Refining a nanobody against a bacterial DUF7718 protein

An arginine stood out from the strands of this bacterial DUF7718 domain-containing protein, in a site where charged side chains mingled with exposed aromatic rings. The structures and outcomes described here were computed, and remain plausible but untested predictions.

Target sequence: MGEKFWIQDFETGLDRLRVHFISDHGQIKAIFVIQYEAYIDGKWRPIIRFDEAHGFFHKDIMSPSGEKEKIAKSESDKGLALTQAIEDIKNQWRSYRQRYEDKYYGNK

Starting nanobody: QLQLVESGGGLVQAGGSLRLSCTASGSIYDAGWFRQGPGKEREFVAYILSEDGSTYYADSVKGRFTISRDNAKNTLYLQMNSLKSEDTAVYYCAAREGYESTERVWGKGTRVTVSS

Numbering ran sequentially along each chain, not by an antibody scheme. That arginine, target R18, lay against the nanobody's third hypervariable loop, while the framework covered target I22 and F32. Each round built on the current lead, initially the starting nanobody.

Round 1 made E51D/E100Y, altering glutamates that formed salt bridges with target R49 and R16, respectively. The pair was expected to weaken the complex greatly, and was dropped. No reliable binding pose emerged. Aspartate kept its charge whereas tyrosine did not, so loss of the R16 bridge was a plausible cause.

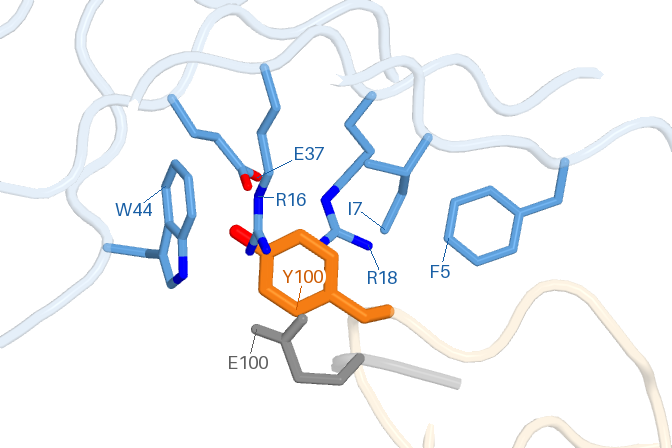
E100Y overlaid on the earlier pose, with the old side chain gray, the new one orange, and target residues including R16, R18 and W44 blue. The close-ups each come from a single predicted structure, whose polar contacts are dashed; the text goes by what most predictions agree on, which may be fewer bonds.

Round 2 tried Y56M/T102A. Y56 had rested on target A30 and F32, and T102 on target F5 and I7. Predicted affinity turned out lower, and the starting design stayed. The variant could not be placed with confidence, but giving up a ring and a branched side chain probably thinned the packing at both patches.

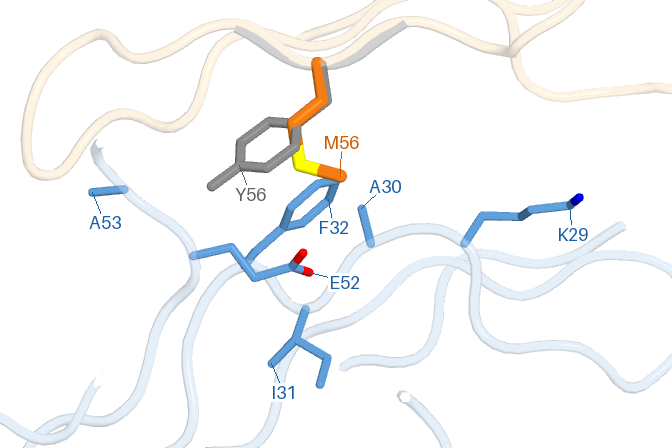
Y56M overlaid on the earlier pose, near target A30 and F32.

Round 3 introduced R96K/Y99W. R96 had lain on target F5, close to the like charge of R18, while Y99 hydrogen-bonded to target R18, Q35 and E37. With these substitutions, binding would probably be compromised, so neither was kept. The geometry was uncertain, though tryptophan lacked the tyrosine hydroxyl and lysine retained the positive charge.

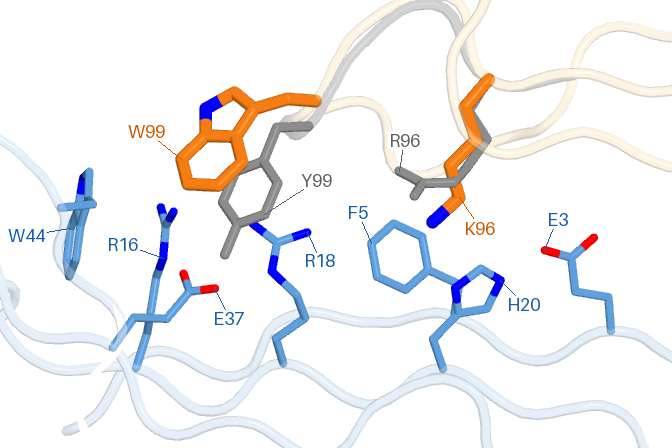
R96K/Y99W overlaid on the earlier pose, near target F5, R18 and E37.

In round 4, L49M/T102W replaced a leucine touching target F32 and the threonine over target F5 and I7. A much weaker complex was expected, and the current lead stood. There was no dependable pose to inspect, but an indole may have been too bulky for the threonine's place.

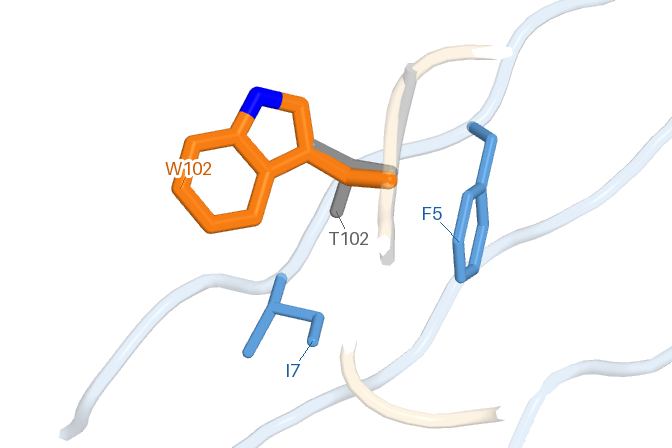
T102W overlaid on the earlier pose, beside target F5 and I7.

Round 5 combined L49I/S54Y/E100W/T102N. S54 had only grazed target A53, while the others met target F32, R16 and the F5 and I7 patch. Computed affinity came out lower, and the set was discarded. Its placement was unresolved, leaving removal of the charge facing R16 as just one possible cause.

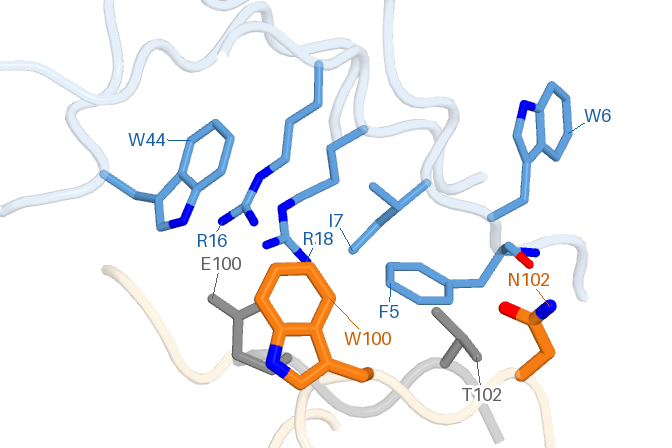
E100W/T102N with target F5, I7, R16 and W44.

Round 6 made E51D/R104L. E51 had paired with target R49, and R104 had packed against target E3 in a salt bridge. Binding would probably be improved by this pair, which became the current lead. Binder D51 kept its bridge and L104 still touched E3, although binder Y47 lost its hydrogen bond to E3 and binder E43 left target M1. These contacts did not explain the gain, but the tolerance of E51D pointed toward E100Y as the trouble in round 1.

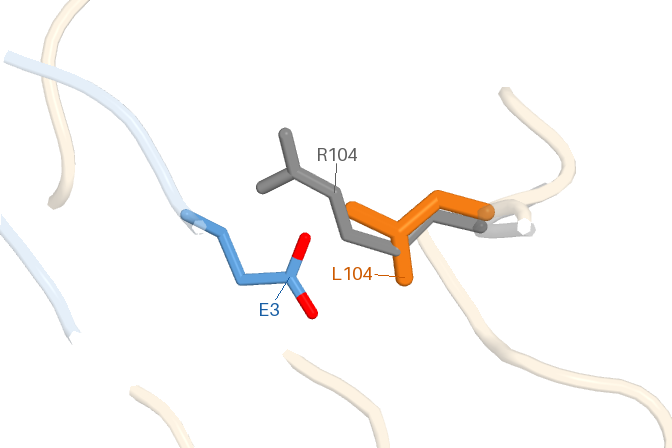
R104L beside target E3.

Round 7 tested E100Q/T102M, where E100 had bridged to target R16 and T102 had touched target I7. This was expected to weaken the complex severely, and was not retained. No trustworthy pose resulted. Glutamine preserved glutamate's shape without its charge, again suggesting that the charge mattered, though methionine could have shared the blame.

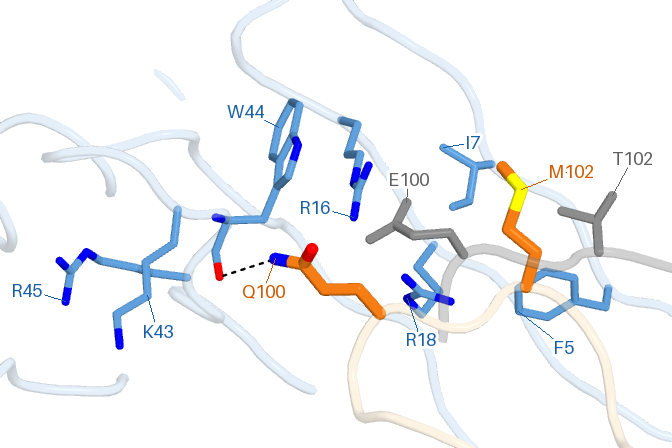
E100Q/T102M with target F5, I7 and R16.

Round 8 brought Y47N/Y99I. Y47 had leaned on target H20 and F32, and Y99 had engaged target R18, Q35 and E37. Modelled affinity fell sharply, leaving the current lead in place. The new contacts could not be established, but removing both rings presumably cost broad packing surfaces.

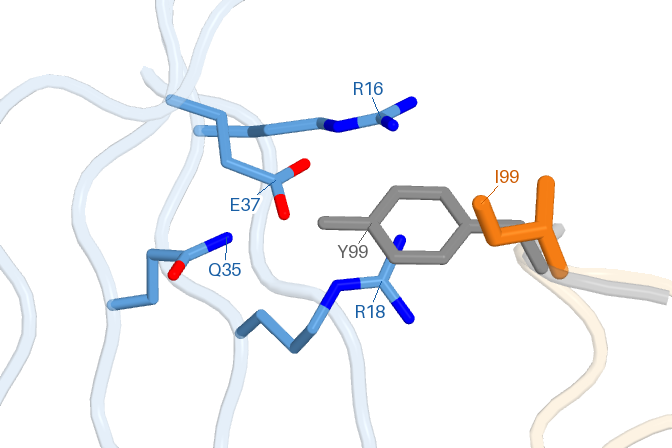
Y99I overlaid on the earlier pose, near target R18, Q35 and E37.

Round 9 used R96I/Y99E, replacing the arginine on target F5 and the tyrosine against target R18 and E37. Binding would probably suffer, and the pair was set aside. I96 still touched F5, while E99 kept the backbone hydrogen bond to R18, bridged to target R16 and met target W44. Despite gains elsewhere, binder L49 left target F32 and binder F34 left target E3, so lost packing may have outweighed the new polar contacts.

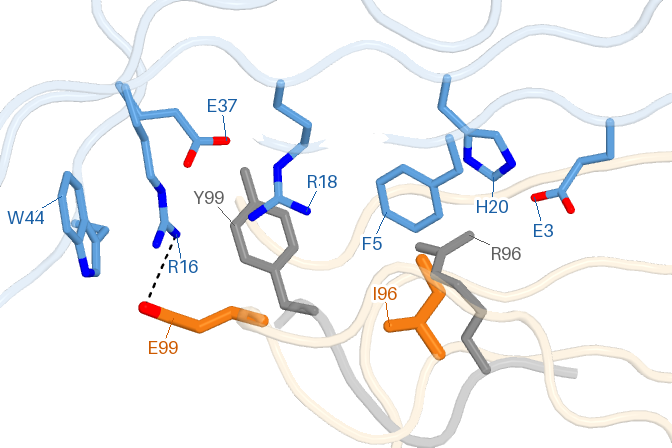
R96I/Y99E with target F5, R16, R18 and W44.

Round 10 made Y99E/S101F, changing that same tyrosine and a serine that brushed target F5. The complex was expected to be about as strong as before, and the current lead was kept. F101 hardly engaged F5, and E99 retained only the backbone bond to target R18. A new bridge from binder R96 to target E3 may have compensated, but the tyrosine appeared replaceable.

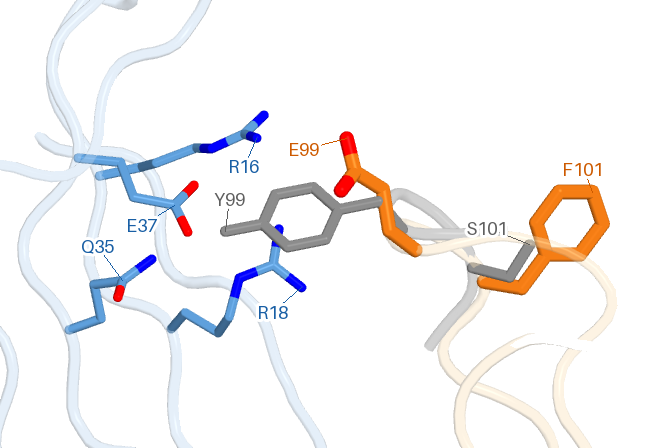
Y99E/S101F with target R16, R18, Q35 and E37.

Round 11 applied Y56S/Y99F to the tyrosines facing target F32 and R18, respectively. Predicted affinity turned out far lower, and both were restored. No convincing pose was found. Since position 99 had just tolerated losing its hydroxyl, the missing ring at 56 seemed the likelier cause.

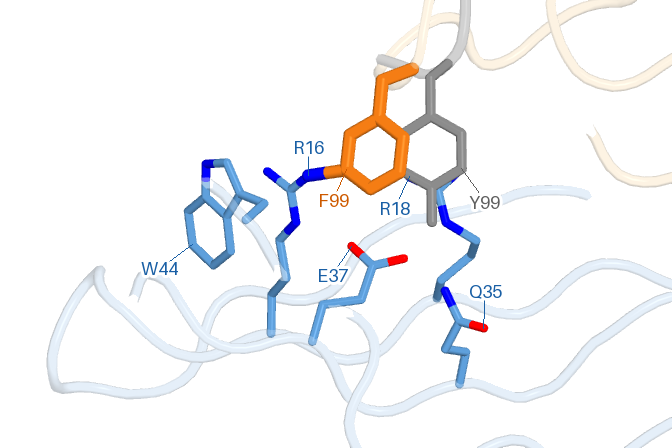
Y99F with target R18, Q35 and E37.

Round 12 introduced G53D/R96L. G53 had made no lasting contact, and R96 still lay on target F5 near R18. With this pair, binding would probably improve, and it joined the current lead. L96 kept the F5 packing without the like charge, while D53 stayed clear of the target and binder D52 gained a bridge to target K68. Relief of repulsion was plausible, although round 9 showed that removing the charge did not guarantee a gain.

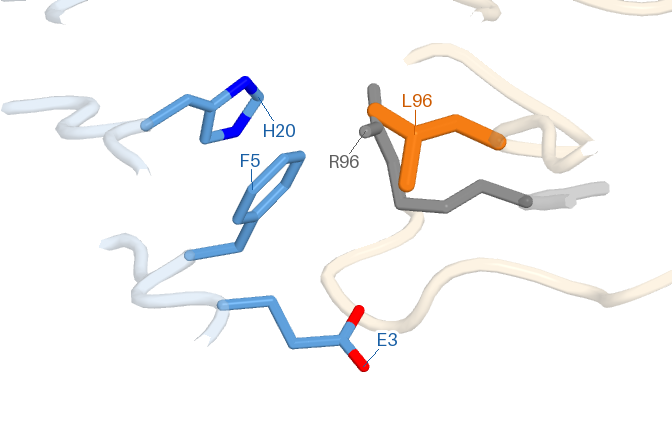
R96L with target E3, F5 and H20.

Round 13 combined Y29F/S54T/Y99R/T102I. Y29 and S54 had lacked stable contacts, Y99 had met target R18 and E37, and T102 had touched target W6 and I7. The set was expected to strengthen the complex, and was carried forward. R99 kept the backbone bond to R18 despite their like charges, bridged to E37 and lay against target W44. I102 covered target F5 as well as W6 and I7. F29 stayed away and T54 only skimmed the surface, so 99 and 102 seemed the likelier contributors. Elsewhere, binder W106 gained a hydrogen bond to target E3, and binder D51 lost its bridge.

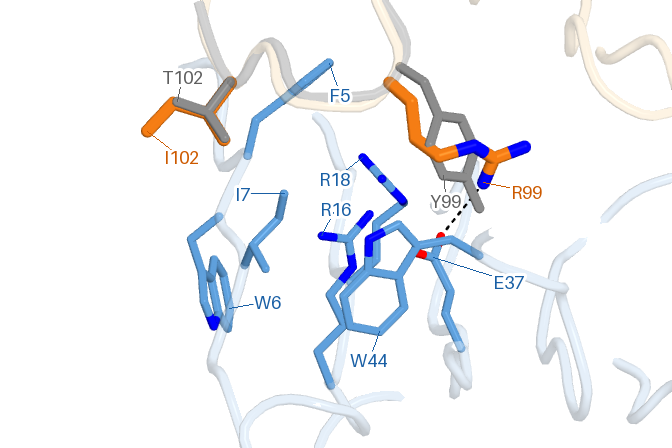
Y99R/T102I with target F5, W6, I7, R18, E37 and W44.

Round 14 tried S50G/D53G/L96R/R99Y. S50 and D53 had no persistent partners, L96 touched target F5, and R99 engaged target R18, E37 and W44. Computed affinity dropped steeply, so the current lead remained. Y99 recovered its hydrogen bonds and R96 bridged to target E3, but the E37 bridge and W44 contact disappeared, and binder L49 traded target V33 and R49 for F32. Those losses, or added flexibility from the glycines, may have been responsible.

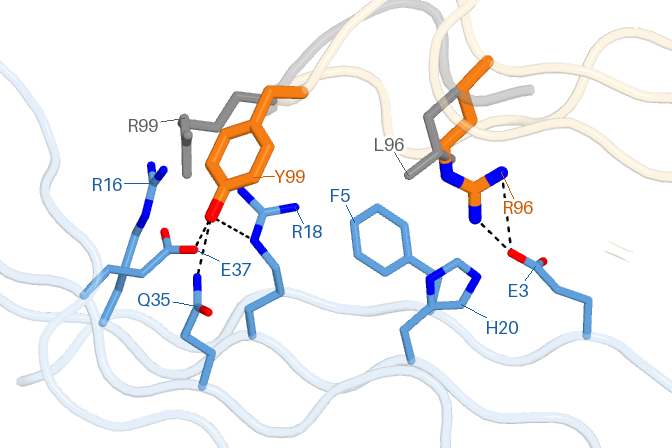
L96R/R99Y with target E3, F5, R18 and E37.

Round 15 made Y56F/E100W. By now Y56 hydrogen-bonded to target D51 and the backbone of target F32, while E100 still paired with target R16. Binding would probably be impaired, and the pair was dropped. F56 preserved the ring packing but neither hydrogen bond. W100 spread over target I7, R16 and W44 without a bridge, and binder R99 lost its backbone bond to target R18. Extra nonpolar surface apparently could not replace those polar interactions.

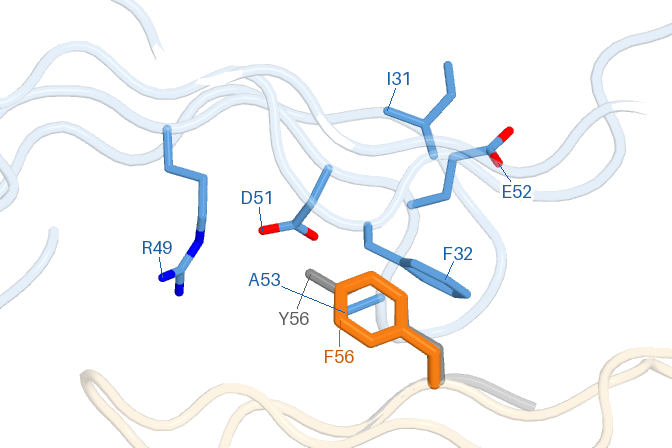
Y56F with target F32, D51, E52 and A53.

Round 16 tested D53G/T54S/E100D/I102T. D53 and T54 had made little or no contact, E100 bridged to target R16, and I102 covered target F5, W6 and I7. A weaker complex was expected, and nothing was retained. D100 kept the bridge, but T102 missed W6 and binder W106 lost its hydrogen bond to target E3. Looser packing along that strand was a reasonable explanation, though the shorter acid might also have mattered.

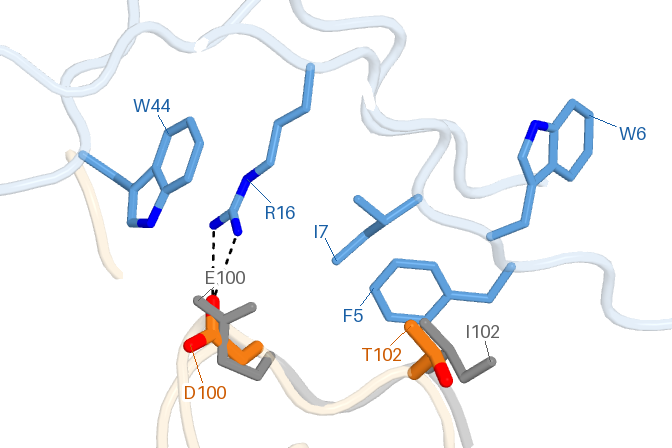
E100D/I102T with target F5, W6, I7 and R16.

In round 17, L49I/D51E changed a leucine against target V33 and R49 and an aspartate against target P46. Predicted affinity came out lower, and the current lead held. Binder E51 kept its packing and added a hydrogen bond to target Q35, but I49 only grazed its neighbours. Branching nearer the backbone probably suited this spot less well.

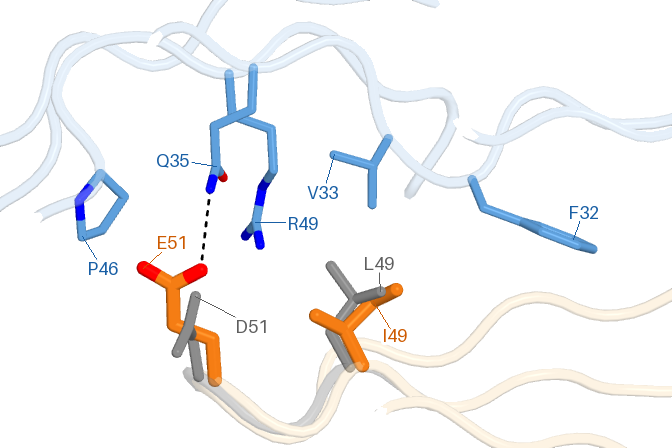
L49I/D51E with target V33, Q35, P46 and R49.

Round 18 brought Y47W/T55V/R99S/L104I. Y47 had rested on target F32, T55 had brushed target A53, R99 had engaged target R18, E37 and W44, and L104 had touched target E3 and F5. Binding would probably be badly compromised, and the set was discarded. Without a credible pose the cause stayed open, although serine could supply neither arginine's reach nor its charge.

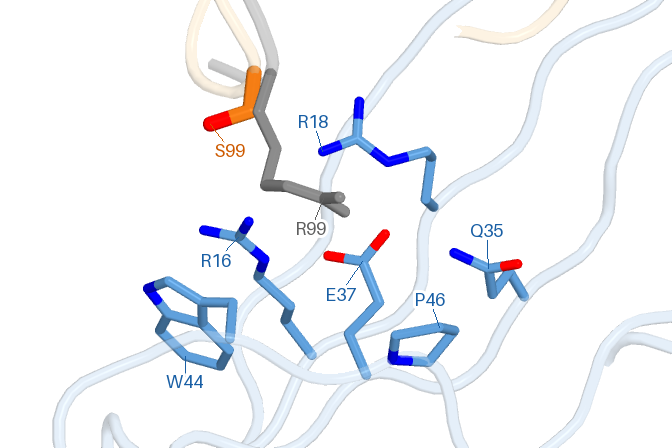
R99S with target R18, E37 and W44.

The best design was therefore that of round 13, carrying Y29F/E51D/G53D/S54T/R96L/Y99R/T102I/R104L. It was predicted to bind far better than the start, with a confidently modelled interface.

Final nanobody: QLQLVESGGGLVQAGGSLRLSCTASGSIFDAGWFRQGPGKEREFVAYILSDDDTTYYADSVKGRFTISRDNAKNTLYLQMNSLKSEDTAVYYCAALEGRESIELVWGKGTRVTVSS

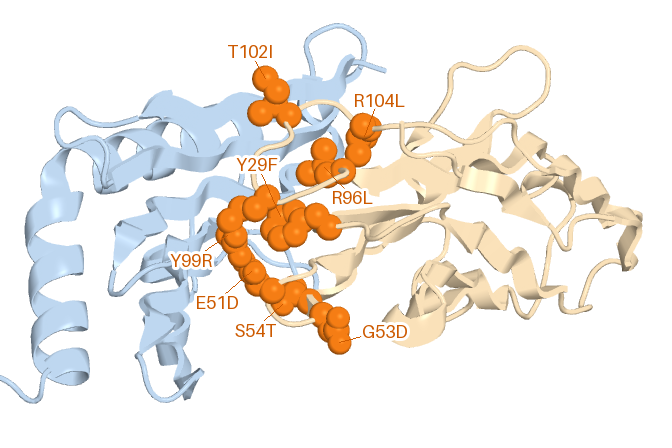
The whole final complex, with the target pale blue, the binder pale orange and side chains that differ from the start as orange spheres.

The predictions favored medium-sized aliphatic side chains over the target strand from E3 to I7, namely binder L96, I102 and L104. Beside these they favored complementary charges, with binder E100 facing target R16, binder R99 reaching target E37 and W44 while keeping a backbone bond to R18, and binder D52 pairing with target R49 and K68. Around target F32 and V33, the preferred binder residues were Y47, L49 and Y56, the last using both its ring and its hydroxyl.

Because substitutions always came in groups, each individual preference remained an inference. Still, every variant that replaced binder Y47, L49, Y56 or E100 was predicted to bind less well, even when the change was conservative. The predictions argued for leaving those alone, and for avoiding a positive charge at binder position 96 and very small or very bulky side chains at 102.